# Designing a minibinder against a winged helix-turn-helix regulator

The target is a winged helix-turn-helix transcriptional regulator from Cytophagales, possibly just one domain of it. The site in question is a mostly helical surface that includes a short stretch of loop.

Target sequence: MVGQTATRFSACLLFSANALARATTAIGDAAFSRFGLSYSHAYLLSEVAVMPGATPSYLSQQLYLTPSTVTRLIEKLEQKGLVTRRPDGKNTLVYATEAGQALVPAITDAWQQNWDTFKGLLGDEEALKLTERVFKAADALSGKP

Starting minibinder, 84 residues: SKFFDKLSLEERIALFFLVMKMAGITAGEGSEEEKELGKRFLEAYREEDREEMIKVLEELYDVISPKDETLGRKIKKVLEMVKQ

This is the structural model for those sequences.
Amino acid sequence: MVGQTATRFSACLLFSANALARATTAIGDAAFSRFGLSYSHAYLLSEVAVMPGATPSYLSQQLYLTPSTVTRLIEKLEQKGLVTRRPDGKNTLVYATEAGQALVPAITDAWQQNWDTFKGLLGDEEALKLTERVFKAADALSGKP
Amino acid sequence: SKFFDKLSLEERIALFFLVMKMAGITAGEGSEEEKELGKRFLEAYREEDREEMIKVLEELYDVISPKDETLGRKIKKVLEMVKQ
């Protein structure tokens, strides 16, 4: 019966941000579940496909994830045969495999569907405004690059 | 300042989806011509080469718009963004 009474916690930024994260994650993970991937794995794979030879440090920066999280995601994708790691001096270079590349078209379609879903539920203008404000807030609160 | 810093959020979203579509075409969706143009676009994107992005987007528009009007419109939108 949640839809009939507003929660008193709606004025709390921490509560509302986490409610939003769970809702958007549920939509995103449903779109990627047929690939055996979470949305985070999909983001990492697609970034590597666009930027071959990306380092974990670069990926951490681009994805707003900790280095340990990035390493865990790379390990999972490597276990699935979707990426490989190559040493290059002190760096590790990440590449999409042929199998990983082959998933990119379907991942792209899933992202388009997610964006269309967000626009349908929120309205085109509101989806854009929300994305902008949420990212700016995340950037300001995290102090990330 | 960099090219991407000048884009609005809406423009960055449009560019994001086009970049991902080009990655998909390059990986095997497109004809050999489309794959080559996709590779050129991704290289120009990675190097932030505005002039090459414009050239490649014009060629992509010509090749794709007769076959896929929706993708053609998206290419044209990004082309106008890069030109401004």

All structures and binding effects here are computed, and none is an experimental result. Each step is compared with the parent sequence, meaning the best design up to that point. Residues belong to the binder unless labelled as the target's.

## Step 1: p.Leu9Lys

Leu9 in helix 2 becomes a positively charged lysine. The starting binder cannot be placed reliably on the target, so the leucine has no assignable contacts. Predicted affinity decreases, and Leu9 stays. The variant's placement is also uncertain, so contacts cannot explain the loss.

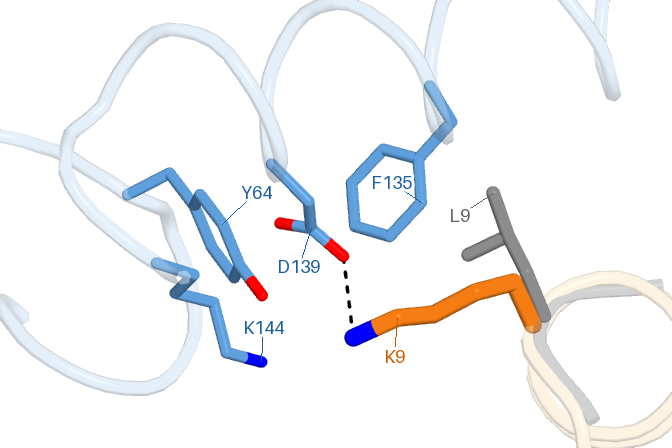
The p.Leu9Lys substitution, with the old binder overlaid on the new pose, the old side chain gray, the new one orange, and target Tyr64, Phe135, Asp139 and Lys144 blue. These views use one predicted model apiece and draw its polar contacts as dashes; the text follows the consensus of the predictions, so the two can differ.

## Step 2: p.Glu29Arg

This reverses the charge of Glu29, a loop residue with no established partner. Predicted affinity is essentially unchanged, and the parent sequence stands. There is still no dependable binding mode.

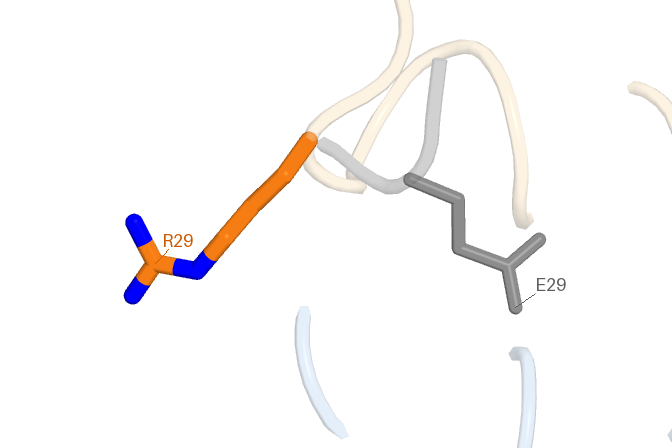
The p.Glu29Arg substitution, with the old binder overlaid on the new pose and no target residue near enough to draw.

## Step 3: p.Leu9Met and p.Lys39Gln

Leu9 changes together with Lys39 in helix 3, neither having defined contacts. Predicted affinity increases greatly, and both substitutions enter the parent sequence.

The binder now adopts a credible position, with Met9 against target Leu128, Thr131 and Glu132. Gln39 makes no lasting contact. Flexible, unbranched methionine may fit this patch better than leucine, although the contributions of the two substitutions cannot be separated.

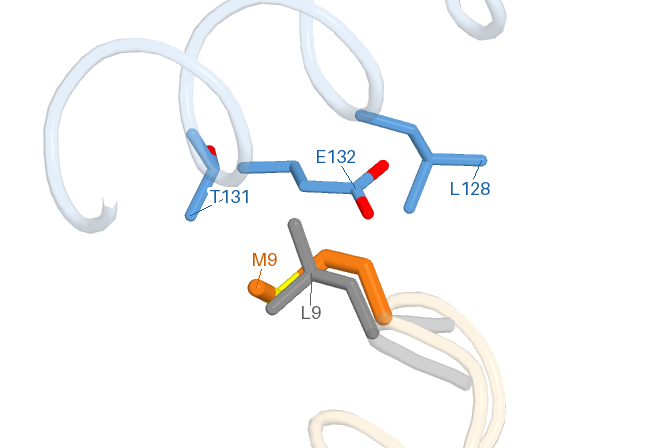
The p.Leu9Met substitution beside target Leu128, Thr131 and Glu132.

## Step 4: p.Met9Leu and p.Phe17Glu

Met9 rests on that patch, while Phe17, further along helix 2, lies against target Trp111, Gln112 and Trp115. Predicted affinity decreases sharply, and the pair is discarded. The binder no longer docks convincingly. A carboxylate is probably a poor partner for tryptophan rings, but restoring leucine could also be responsible.

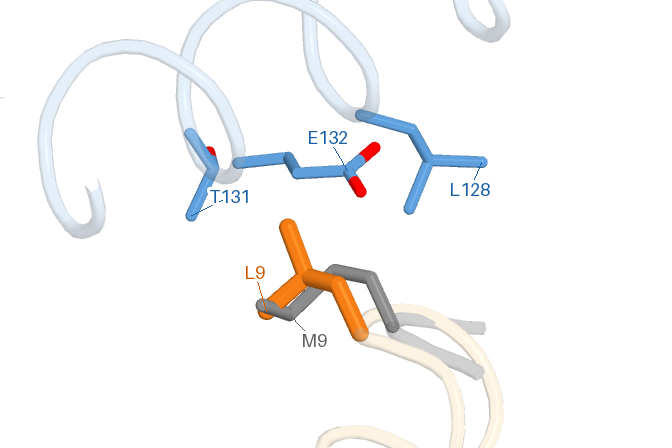
The p.Met9Leu substitution with target Leu128, Thr131 and Glu132.

## Step 5: p.Glu10Asn, p.Phe17Met and p.Arg46Leu

Glu10 touches target Leu128, and Phe17 meets the target's tryptophans. Arg46 in helix 3 hydrogen-bonds to the backbone of target Val50 and leans on target Met51.

The result is a large decrease in predicted affinity, so none is kept. No reliable complex emerges. Leucine cannot supply arginine's side-chain hydrogen bond and methionine lacks a flat ring, but any of the three could be at fault.

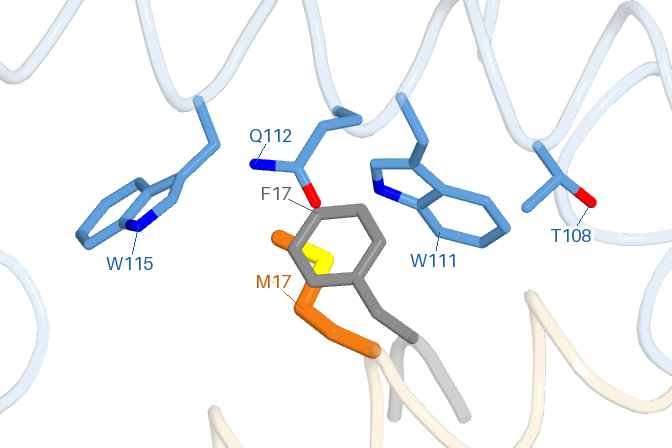
The p.Phe17Met substitution among target Thr108, Trp111, Gln112 and Trp115.

## Step 6: p.Glu10Val

Here Glu10, which lies against target Leu128, changes alone. Predicted affinity decreases, so glutamate stays. Valine touches the same leucine, leaving no obvious explanation in the contacts. Its beta-branched shape may suit the helix less well.

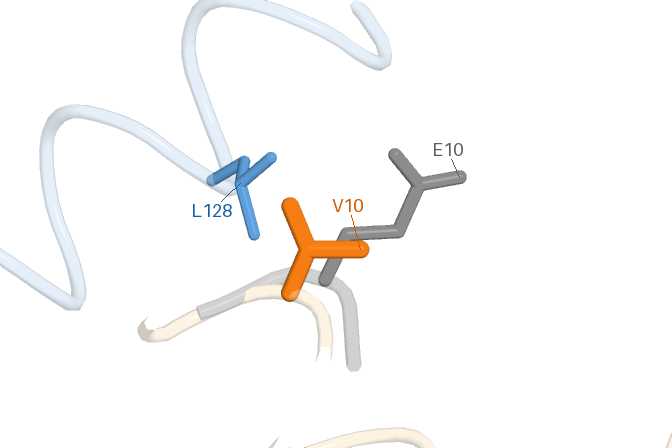
The p.Glu10Val substitution next to target Leu128.

## Step 7: p.Phe17Tyr and p.Met20Phe

Phe17 covers target Trp111, Gln112 and Trp115, while Met20, a helical turn away, meets target Ser46, Thr108 and Trp111. The pair decreases predicted affinity and is dropped.

Tyr17 contacts target Thr108 and Gln112, and Phe20 contacts target Ser46, Val50 and Thr108. Neither reaches a tryptophan, suggesting that the bulkier pair gives up useful hydrophobic packing.

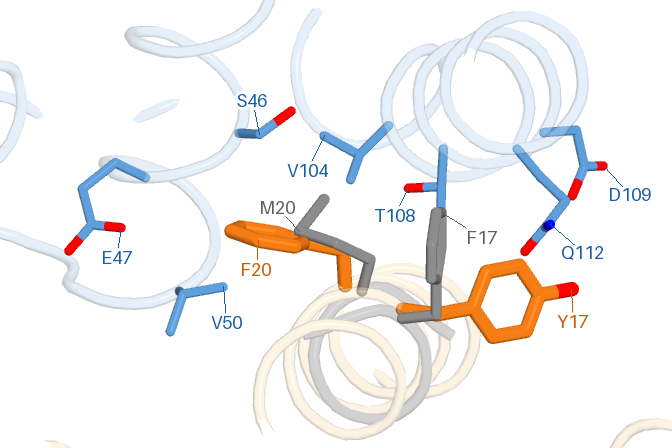
The p.Phe17Tyr and p.Met20Phe substitutions with target Ser46, Val50, Thr108, Gln112 and their neighbours.

## Step 8: p.Phe16Gln and p.Ala27Val

Both positions are in helix 2, where Phe16 touches target Trp111 and Ala27 touches target Gln101. Predicted affinity increases, and both substitutions are carried forward.

Val27 spans target Gln101, Ala102 and Pro105, while Gln16 has no consistent partner. Phe17 also trades target Trp115 for target Thr108. Valine's extra methyl groups plausibly fill space that alanine leaves empty, though glutamine may contribute too.

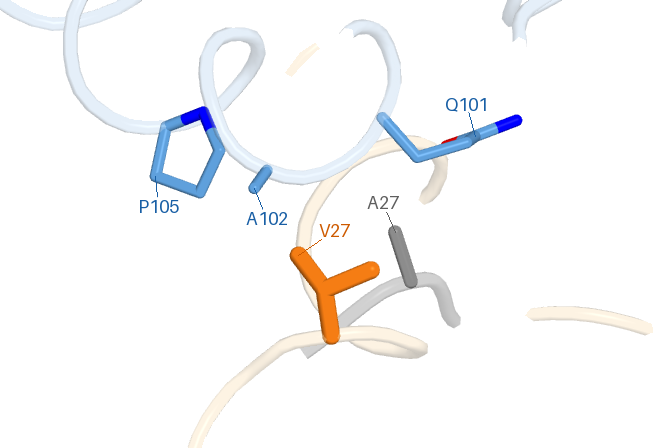
The p.Ala27Val substitution beside target Gln101, Ala102 and Pro105.

## Step 9: p.Val19Leu

Val19 in helix 2 sits against target Val50. With leucine there, predicted affinity increases, giving a new parent sequence.

Leu19 keeps the same partner. Elsewhere, Gln16 picks up target Trp111, and Tyr45 in helix 3 loses target Val50. Leucine's longer reach and greater preference for helices are both reasonable explanations.

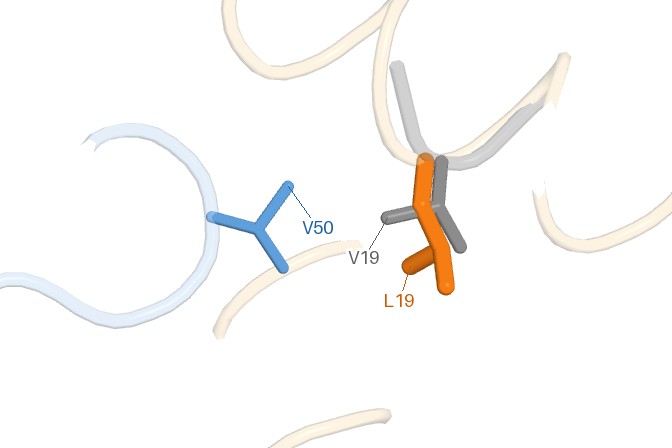
The p.Val19Leu substitution next to target Val50.

## Step 10: p.Met9Gln and p.Gln16Gly

Met9 contacts target Leu128, Thr131 and Glu132, and Gln16 contacts target Trp111. Predicted affinity decreases steeply, and the parent sequence is retained. The binder's position becomes uncertain. Glutamine may be too polar to stand in for methionine, and a mid-helix glycine could loosen helix 2.

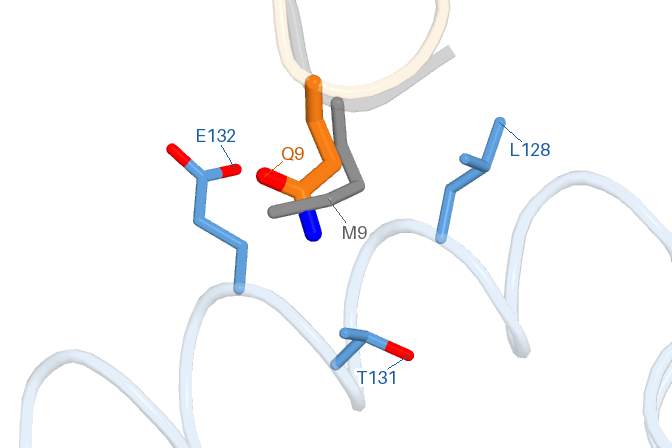
The p.Met9Gln substitution with target Leu128, Thr131 and Glu132.

## Step 11: p.Met9Lys and p.Phe17Tyr

Met9 occupies the same patch, and Phe17 now rests on target Thr108 and Gln112. A large decrease in predicted affinity rules out this pair, and there is no trustworthy docking to inspect. Although target Glu132 might attract lysine, burying a charge beside target Leu128 could be costly. Tyrosine's added hydroxyl may also interfere.

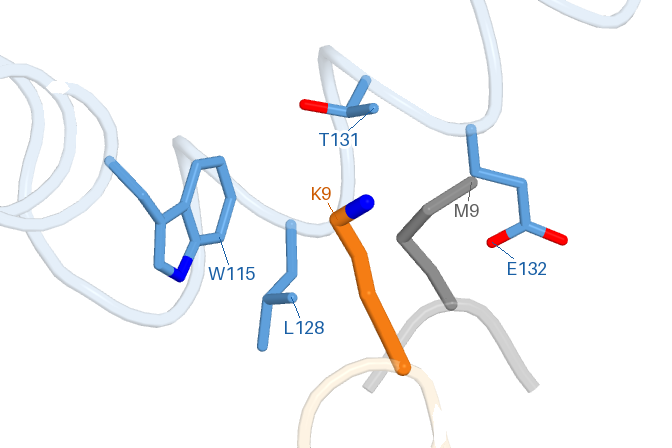
The p.Met9Lys substitution among target Trp115, Leu128, Thr131 and Glu132.

## Step 12: p.Gln16Tyr and p.Phe17Ile

Gln16 touches target Trp111, and adjacent Phe17 touches target Thr108 and Gln112. Predicted affinity decreases greatly, so neither substitution is adopted. The binding mode is unresolved, but a ring at position 16 apparently cannot make up for a shorter, branched side chain at 17.

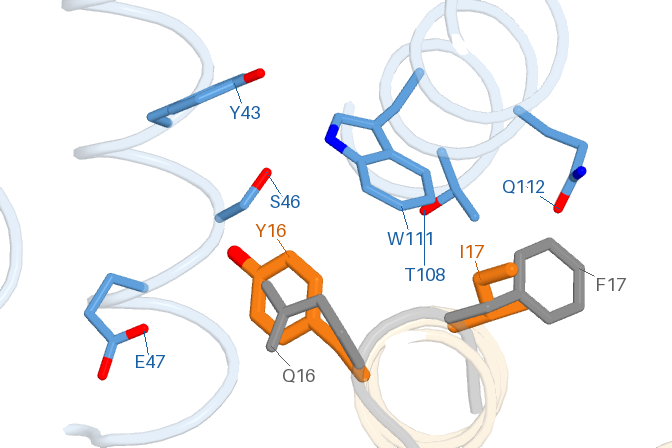
The p.Gln16Tyr and p.Phe17Ile substitutions with target Tyr43, Ser46, Glu47, Thr108, Trp111 and Gln112.

## Step 13: p.Phe17Asp and p.Thr26Val

Phe17 lies on target Thr108 and Gln112, whereas Thr26 in helix 2 only grazes target Gln101. The decrease in predicted affinity is large, and the pair is set aside. The binder has no well-defined placement. Replacing a nonpolar ring with a short, charged group is the likelier cause, though valine is not tested alone.

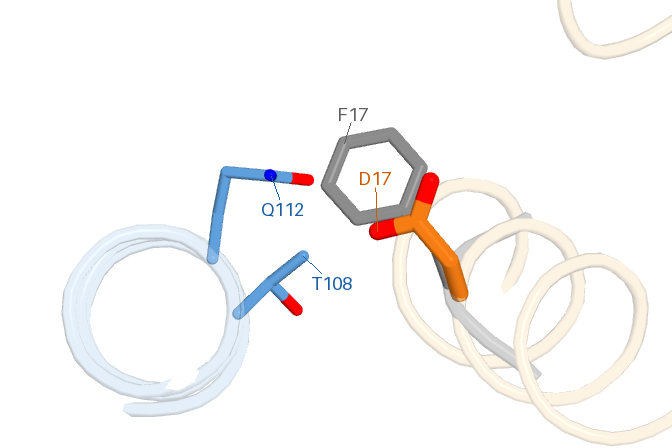
The p.Phe17Asp substitution beside target Thr108 and Gln112.

## Step 14: p.Glu10Gln and p.Val27Ile

Glu10 meets target Leu128, and Val27 currently meets target Gln101 and Pro105. Predicted affinity decreases sharply, leaving the parent sequence as it is.

Gln10 retains its contact, while Ile27 touches target Gln101 and Ala102 but misses target Pro105. Tyr45 regains target Val50, yet Ala23 loses it and Met20 loses target Trp111. The larger isoleucine may nudge helix 2 out of place, or the charge on Glu10 may matter.

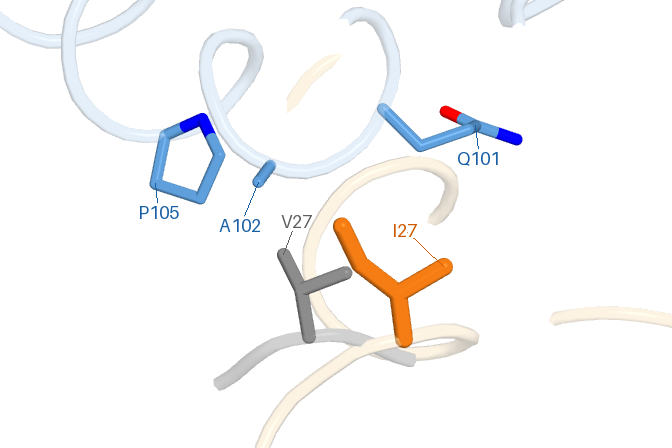
The p.Val27Ile substitution with target Gln101, Ala102 and Pro105.

## Step 15: p.Ala23Val and p.Arg46Gln

Ala23 in helix 2 nestles against target Ala49 and Val50, with a backbone hydrogen bond to target Gln101. Arg46 bonds to the backbone of target Val50 and lies along the target's loop residues Met51 and Pro52. Predicted affinity decreases, and both substitutions are dropped.

Val23 adds target Val104 but loses its hydrogen bond. Gln46 keeps its own bond but no longer reaches target Pro52. These losses seem to outweigh the added packing, including that of Tyr45 on target Val50 and Met51.

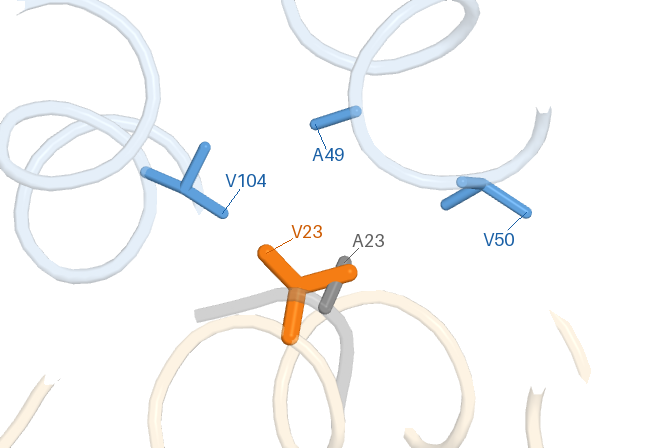
The p.Ala23Val substitution beside target Ala49, Val50 and Val104.

## Step 16: p.Phe3Leu, p.Ala23Ser and p.Glu29Asp

Phe3 in helix 1 and Glu29 in the loop have no persistent target contacts, while Ala23 has those just described. Together the substitutions increase predicted affinity, and all three join the parent sequence.

Ser23 preserves alanine's packing and backbone hydrogen bond, and Leu3 and Asp29 gain no partners. Serine appears small enough to fit, but the contacts do not explain the improvement.

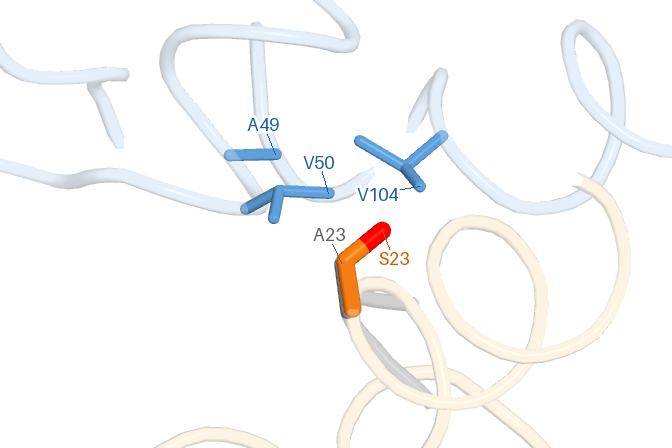
The p.Ala23Ser substitution with target Ala49, Val50 and Val104.

## Step 17: p.Ile13Leu

Ile13 in helix 2, which rests on target Trp115, becomes its isomer. Predicted affinity holds about level, so Ile13 stays. Leu13 reaches target Trp111, Trp115 and Leu128, but Met9 loses target Thr131 and Phe17 loses target Thr108. The gains and losses may cancel.

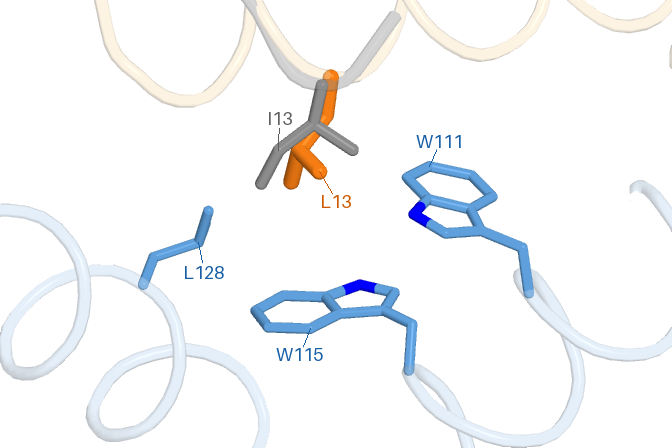
The p.Ile13Leu substitution among target Trp111, Trp115 and Leu128.

## The final design and what this target wants

The best design comes from step 16. It carries p.Phe3Leu, p.Leu9Met, p.Phe16Gln, p.Val19Leu, p.Ala23Ser, p.Ala27Val, p.Glu29Asp and p.Lys39Gln. Its interface is modelled with confidence, and its predicted affinity is far above that of the start.

Final sequence: SKLFDKLSMEERIALQFLLMKMSGITVGDGSEEEKELGQRFLEAYREEDREEMIKVLEELYDVISPKDETLGRKIKKVLEMVKQ

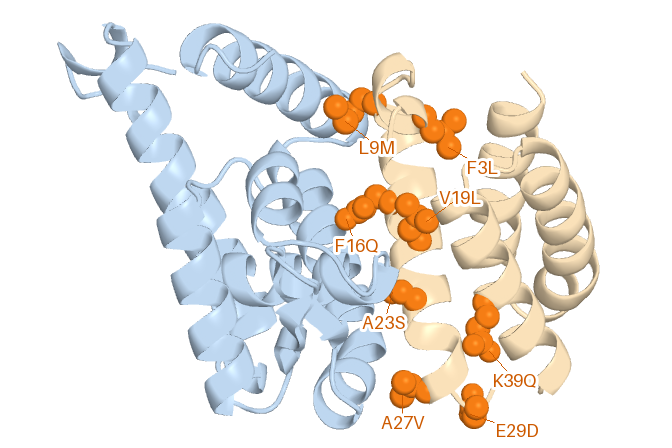
The final complex, with the target pale blue, the binder pale orange and side chains that differ from the start as orange spheres.

The predictions favor a largely nonpolar face on helix 2. Met9 covers the patch around target Leu128, while Ile13, Gln16, Phe17 and Met20 line the target helix bearing Thr108, Trp111 and Trp115. Methionine at 9 and phenylalanine at 17 look especially valuable: every variant replacing either has lower predicted affinity, though each also carries other substitutions. Position 13 accepts isoleucine or leucine.

Further along, the models prefer leucine at 19 against target Val50, a small residue at 23 that keeps the backbone bond to target Gln101, and valine at 27 beside target Pro105. From helix 3, Tyr45 touches target Val50, and Arg46 supplies both a hydrogen bond and the length to reach target Pro52.

The predictions argue against charged or polar replacements at 9 and 17, replacing Glu10, glycine within helix 2, and extra bulk at 20, 23 or 27, with the caveat that most of this evidence comes from combined substitutions.